Researcher: The target is a cupin from Alphaproteobacteria: MNIGTSILFENEKIRIWDFKLAQGQSTELHRHLHDYLFVYVTPDNELSITVPNGRDYVQRSPDGYVGYFELPETEDPQMTHMATNIGKGVHRQILVEFLETKKAYAD

The starting design is a 70-residue minibinder: MVRVLSLDGAEEEIEILARILDRVKDPEVKKALRRIIAILLRMIKRKRNKDDDDDDDDDDDDDEDEDEDD

Computed backbone of the complex, before any changes:
């Protein structure tokens, strides 16, 4: 499942993504199946989050913004989404997945 | 809205992140990893306080305004 641009590290416990979006670039639609945490490393971030079975929103955040998600045991449609960089510059974040938290509905 | 929940047993993941921090060369990635580790440690402390003691936020925060006001 492609959450980020490239994998910086992976073992049995964590997977670390380097996540880069050029201006106007979108991710693929992806489904989060693990708890995860990220930190933005670029300033003035604006991401348009498209959630086909949920509620679309725009995330505007400064450099250093942190998000942390523990996924519920019942699948949340909001956790299947794509992001588009609608800001003025490159968006970059480092995202960590906690692989031992894989949810049962992922099977 | 980000829902911050408990992160049980993350001490091993924090050790792995610290090892990666030591060998990563990209300064932006190093900075991000330091922040991630600090946040995970803070979340573990915050979860334990909520689970162990009470629901009162004041006394457990030491009244020193660490997180309350800037």
């Amino acid at each position: 499942m492609n959450i980020g641009t490239s994998i910086l590290f992976e073992n049995e416990k964590i997977r670390i993504w380097d996540f880069k979006l050029a201006q106007g670039q979108s991710t693929e639609l992806h489904r989060h199946l693990h708890d995860y945490l990220f930190v933005y490393v670029t300033p003035d971030n604006e991401l348009s989050i498209t959630v086909p079975n949920g509620r679309d929103y725009v995330q505007r955040s400064p450099d250093g913004y942190v998000g942390y998600f523990e996924l519920p045991e019942t699948e949340d449609p909001q956790m299947t989404h794509m992001a588009t960089n609608i800001g003025k510059g490159v968006h970059r974040q480092i995202l960590v997945e906690f692989l031992e938290t894989k949810k049962a509905y992922a099977d | 809205m980000v829902r911050v929940l408990s992160l049980d047993g993350a001490e091993e993941e924090i050790e792995i992140l610290a090892r990666i921090l030591d060998r990563v060369k990209d300064p932006e990635v190093k900075k991000a990893l330091r922040r991630i580790i600090a946040i995970l440690l803070r979340m573990i402390k915050r979860k334990r306080n909520k689970d162990d003691d009470d629901d009162d936020d004041d006394d457990d925060d030491d009244d020193e305004d660490e997180d309350e006001d800037d």

Where does it sit?

Modeller: Every structure and outcome here is computed, not measured. Two binder helices cover a mostly hydrophobic patch of target strands. Helix 1 meets the target's Phe9, Lys13, Ile14 and Ile16; helix 2 meets its Leu37, Val39, Val66, Ile94, Val96 and Phe98. Each trial mutates the best binder so far, the parent.

Researcher: Do leucine 5 to phenylalanine, leucine 17 to tyrosine and valine 29 to glutamate strengthen or weaken the complex?

Modeller: They weaken it greatly in the prediction, leaving no reliable pose. Binder Leu17 rests on target Ile14 and Ile16, and Val29 on target Leu8. Polar groups may suit these greasy contacts poorly.

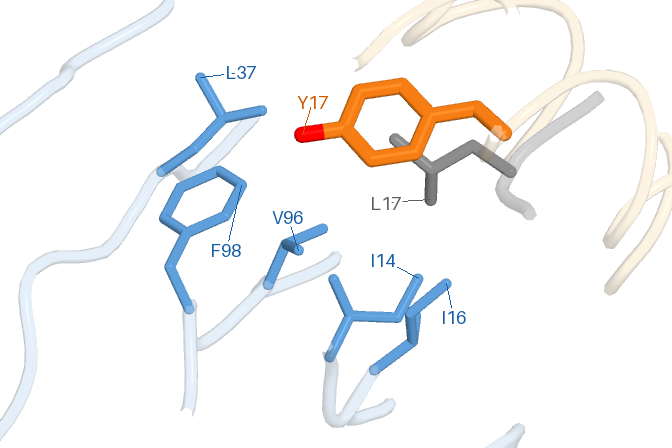
Leucine 17 to tyrosine near target Ile14 and Ile16, with the old side chain gray, the new orange and the target blue. These views use one predicted model apiece and draw its polar contacts as dashes; some don't hold up in repeat predictions, and the text doesn't count them.

Researcher: Do arginine 3 to methionine, leucine 17 to glutamine and isoleucine 36 to leucine do anything to binding at all?

Modeller: Yes, predicted binding falls sharply, and placement becomes uncertain. Binder Arg3 only grazes the target, but Ile36 sits against target Leu37, Val39 and Val96. Reshaping it while making position 17 polar could disturb both helices' packing.

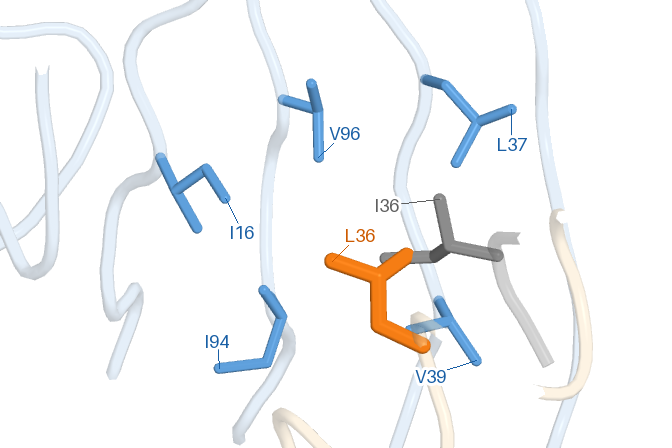
Isoleucine 36 to leucine among target Leu37, Val39 and Val96.

Researcher: Is binding lower or higher after glutamate 13 to tyrosine, isoleucine 16 to phenylalanine and isoleucine 39 to serine?

Modeller: Much lower, as modelled, with no dependable pose. Binder Glu13 and Ile16 both lie against target Lys13 and Ile14, where rings may not fit. Serine probably cannot replace Ile39's hydrophobic contact with target Val66.

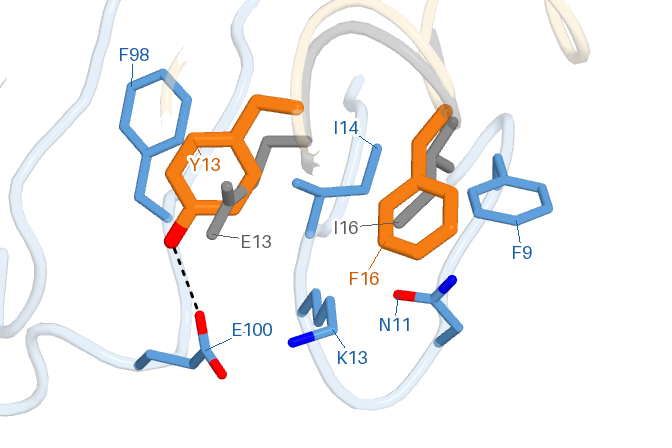
Glutamate 13 to tyrosine and isoleucine 16 to phenylalanine beside target Phe9, Lys13 and Ile14.

Researcher: Do isoleucine 16 to lysine, isoleucine 36 to valine and isoleucine 39 to valine strengthen or weaken the complex?

Modeller: They are predicted to weaken it severely, and no clear arrangement emerges. Lysine would bring positive charge near target Phe9 and Lys13, while the valines shorten helix 2's reach. Any could be responsible.

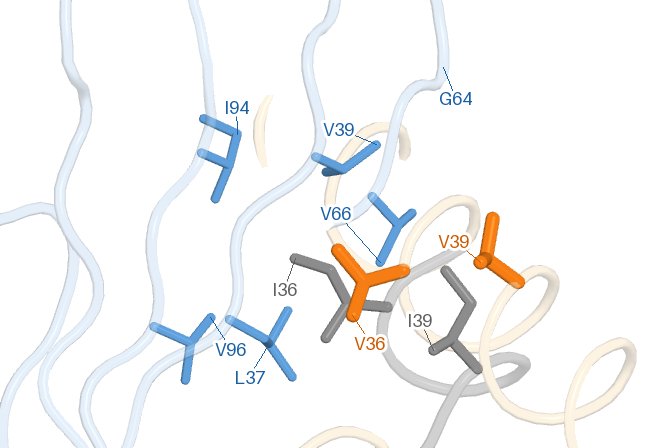
Isoleucines 36 and 39 to valine, facing target Leu37, Val39 and Val66.

Researcher: Do aspartate 26 to glutamate, glutamate 28 to threonine and lysine 31 to arginine affect binding?

Modeller: Yes, they greatly strengthen predicted binding. In the binder's loop, Glu26 keeps the salt bridge to target Arg92, despite nearing target Asp18. On helix 2, Thr28 settles against target Val41, which glutamate only brushed, and Arg31 gains a salt bridge to target Asp63. Binder Val29 leaves target Leu8. Better packing and charge pairing may both contribute, and this becomes the parent.

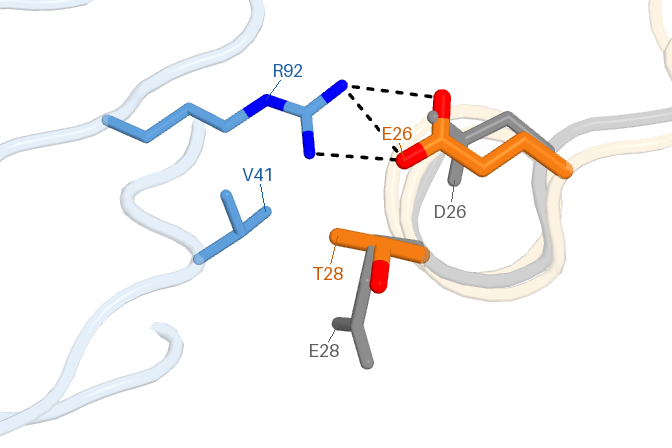
Glutamate 28 to threonine and aspartate 26 to glutamate, with target Val41 and Arg92.

Researcher: Is binding lower or higher after serine 6 to tyrosine, leucine 7 to arginine and alanine 32 to methionine?

Modeller: Far lower in the prediction, without a trustworthy pose. Binder Ala32 sits against target Ile94, perhaps with little spare room. In the N-terminal loop, Ser6 gains bulk and Leu7, which touches target Tyr68, gains a charge.

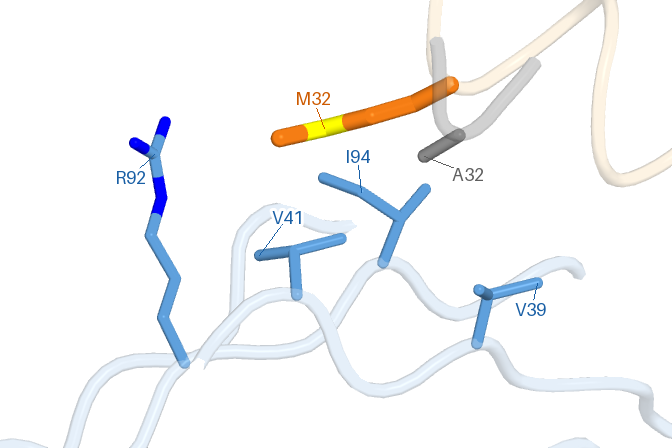
Alanine 32 to methionine near target Val39 and Ile94.

Researcher: Do serine 6 to asparagine, isoleucine 36 to leucine and leucine 40 to isoleucine strengthen or weaken the complex?

Modeller: They weaken the modelled complex greatly. Binder Leu36 trades target Val96 for Phe38, and binder Arg35 loses its packing against target Val39. Ile40 retains target Leu37 and Phe98, while Asn6 only skims the target. Side-chain branching may matter here, beyond hydrophobicity.

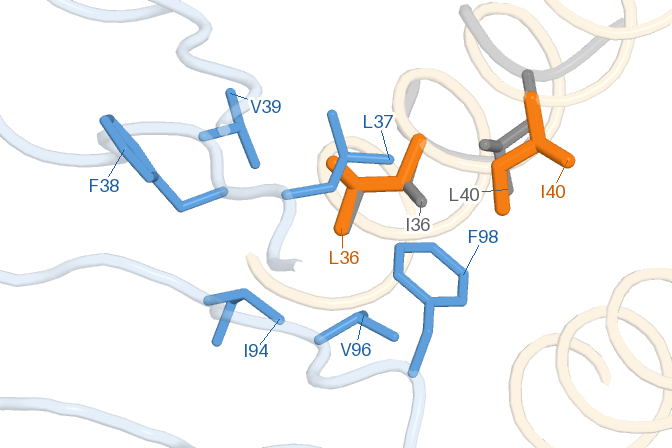
Isoleucine 36 to leucine and leucine 40 to isoleucine, over target Leu37, Phe38, Val96 and Phe98.

Researcher: Do leucine 7 to methionine, glutamate 26 to tryptophan and threonine 28 to tyrosine do anything to binding?

Modeller: Yes, expected binding drops steeply, and the pose is unresolved. Tryptophan cannot form the salt bridge to target Arg92, and tyrosine may crowd target Val41.

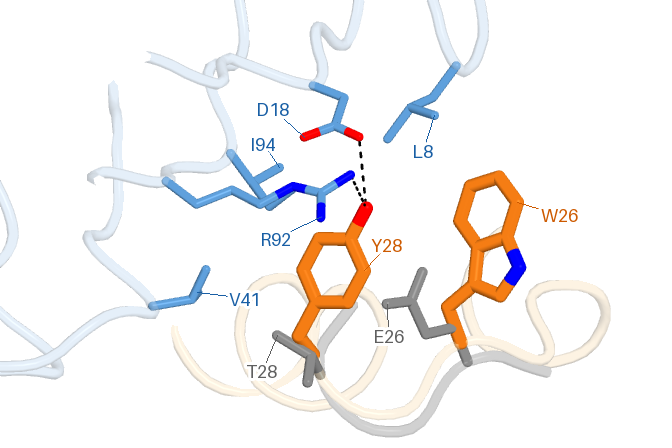
Threonine 28 to tyrosine and glutamate 26 to tryptophan near target Val41 and Arg92.

Researcher: Is binding lower or higher after leucine 5 to valine, leucine 17 to serine and isoleucine 39 to valine?

Modeller: Predicted to be much lower, with no convincing placement. All three shrink side chains that touch hydrophobic target residues: Phe98 for position 5, Ile14 and Ile16 for 17, and Val66 for 39. Lost packing is plausible.

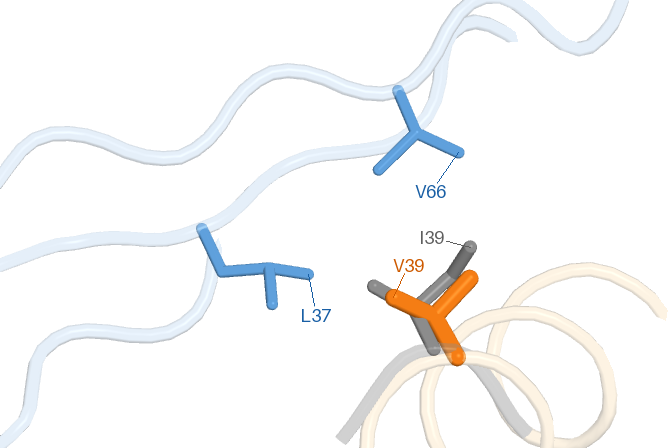
Isoleucine 39 to valine beside target Leu37 and Val66.

Researcher: Do valine 4 to lysine, isoleucine 20 to valine and aspartate 70 to asparagine strengthen or weaken the complex?

Modeller: They strengthen it in the prediction. On helix 1, Val20 keeps target Phe9 and adds target Ile16. Binder Val29 and Leu33 gain target Ile94 and Ile16 respectively, suggesting closer seating. Lys4 gives up valine's contact with target Thr101, and position 70 stays free. All three carry forward.

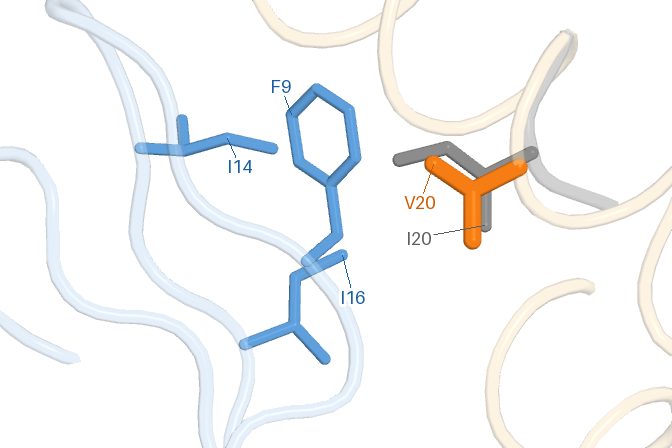
Isoleucine 20 to valine against target Phe9 and Ile16.

Researcher: Do methionine 1 to asparagine, glutamate 11 to lysine and glutamate 12 to aspartate do anything to binding at all?

Modeller: Not really, the prediction is about neutral, so the parent stays. Binder positions 1 and 11 make no lasting target contact either way, and Asp12 preserves the salt bridge to target Lys13.

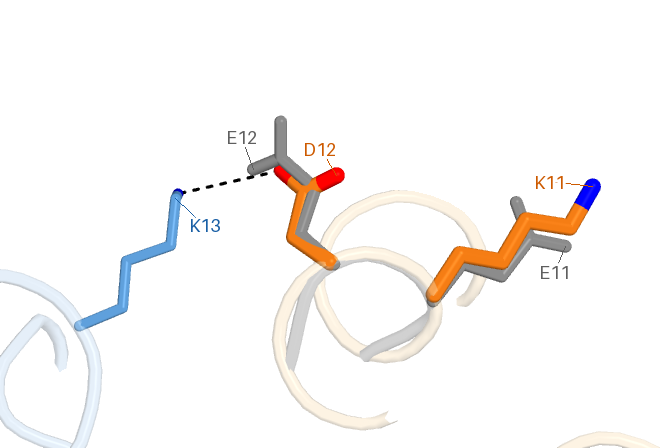
Glutamate 12 to aspartate and glutamate 11 to lysine, with target Lys13.

Researcher: Is binding lower or higher after alanine 32 to tyrosine, isoleucine 36 to tyrosine and leucine 40 to arginine?

Modeller: Far lower, as computed, and the binder docks differently. Tyr32 moves from target Ile94 to Ile14, Tyr36 leaves the central patch for target Leu8, and Arg40 loses leucine's contacts. The original fit apparently cannot accommodate this bulk and charge.

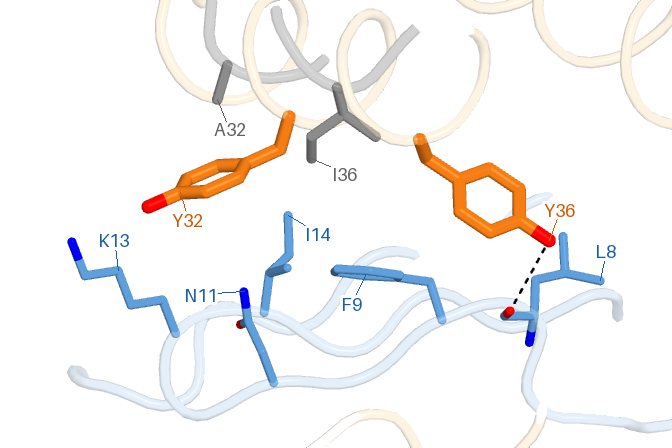
Alanine 32 and isoleucine 36 to tyrosine near target Leu8 and Ile14, with the old binder laid onto the new pose.

Researcher: Do leucine 5 to tryptophan, isoleucine 16 to valine and glutamate 26 to serine strengthen or weaken the complex?

Modeller: They weaken the predicted complex, and the pose shifts. Trp5 leaves target Tyr68 for Phe98, Glu100 and Thr101. Val16 loses target Lys13, and Ser26 loses the bridge to target Arg92. Those losses may outweigh the new packing.

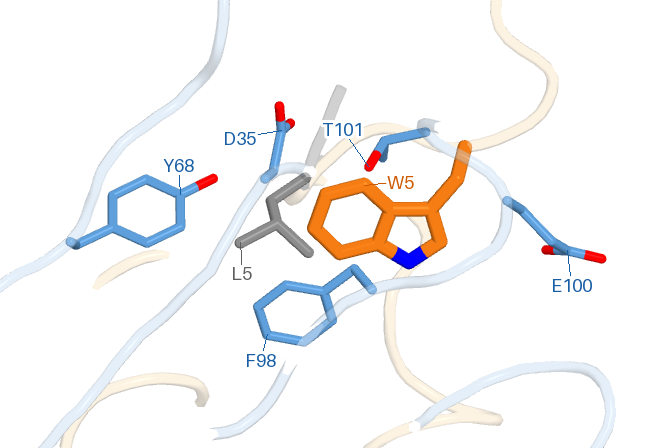
Leucine 5 to tryptophan near target Tyr68, Phe98 and Glu100, with the old binder laid onto the new pose.

Researcher: Do leucine 5 to lysine, alanine 38 to arginine and aspartate 51 to glutamate affect binding?

Modeller: Yes, predicted binding strengthens. Lys5 moves from target Tyr68 to lie against target Glu70, and binder Ser6 gains hydrogen bonds to target Asp35 and Tyr68. Positions 38 and 51 make no steady target contact, so better anchoring of the loop is a likely, though unisolated, cause. This becomes the parent.

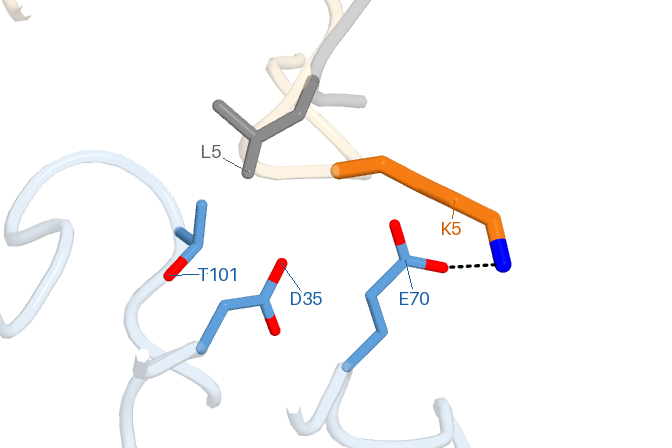
Leucine 5 to lysine near target Asp35 and Glu70, with the old binder laid onto the new pose.

Researcher: Is binding lower or higher after leucine 7 to valine, leucine 17 to tryptophan and arginine 35 to glutamine?

Modeller: Much lower in the model. Trp17 adds target Val96 to leucine's contacts, but Gln35 loses arginine's hydrogen bond to the target's Gly64 backbone and most of its packing on Val39. Val7 drifts clear, and binder Ser6 loses its hydrogen bonds. Extra hydrophobic contact apparently cannot compensate.

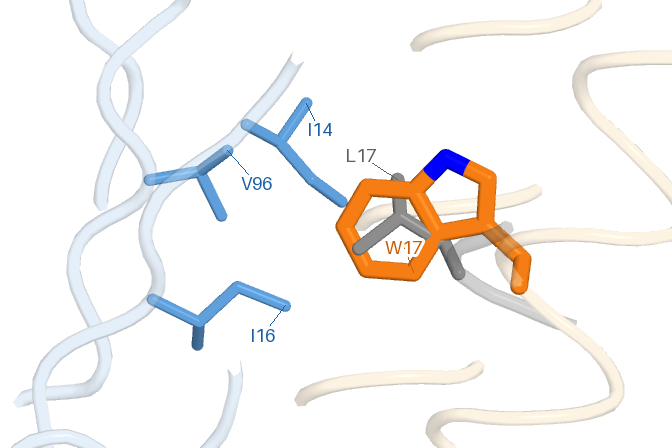
Leucine 17 to tryptophan against target Ile14, Ile16 and Val96.

Researcher: Do glutamate 13 to leucine, arginine 35 to phenylalanine and isoleucine 39 to leucine strengthen or weaken the complex?

Modeller: They are predicted to weaken it greatly, leaving no credible pose. Leu13 would remove a like charge near target Glu100, but phenylalanine cannot supply Arg35's hydrogen bond, and Leu39 may fit target Leu37 and Val66 differently.

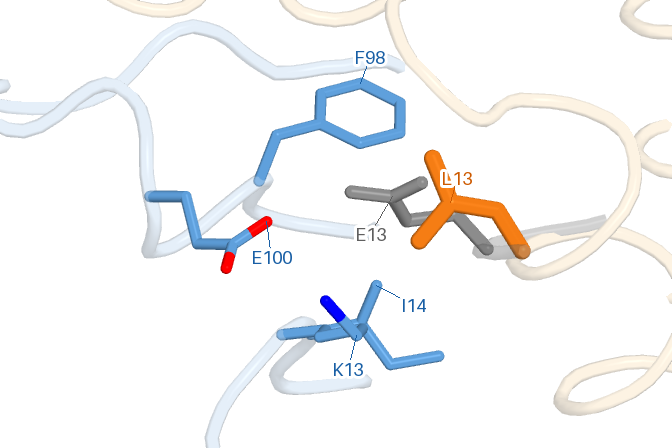
Glutamate 13 to leucine among target Lys13, Ile14, Phe98 and Glu100.

Researcher: Which design comes out best overall?

Modeller: The one combining trials 5, 10 and 14, predicted to bind far better than the start, with a confidently modelled interface: MVRKKSLDGAEEEIEILARVLDRVKEPTVKRALRRIIRILLRMIKRKRNKEDDDDDDDDDDDDEDEDEDN

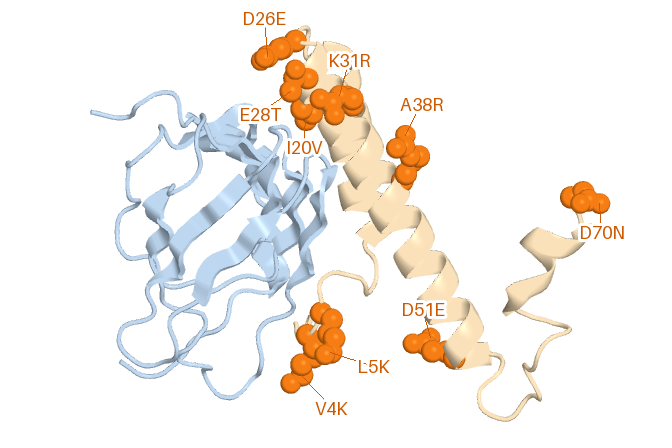
The final complex, target pale blue and binder pale orange, with side chains that differ from the start as orange spheres.

Researcher: What does this target want from a binder?

Modeller: The predictions favor a closely fitted aliphatic core. Binder Ile16, Leu17 and Val20 cover the target's Phe9, Ile14 and Ile16. Ile36, Ile39 and Leu40 cover its Leu37, Val39, Val66, Val96 and Phe98, and Met43 meets its Tyr68. Small side chains, Thr28 and Ala32, face target Val41 and Ile94.

Around that core, they favor polar anchors: acids at binder positions 12 and 26 for target Lys13 and Arg92, Arg35 for the target's Gly64 backbone, Lys5 beside target Glu70, and Ser6 for target Asp35 and Tyr68. Binder Lys4 also ends up with a backbone hydrogen bond to target Lys103, while Arg31's salt bridge does not persist.

They disfavor rings or charges in the core, removing those anchors, and even conservative swaps at binder positions 36 and 39. Because the mutations come in groups, these preferences are inferred rather than shown singly.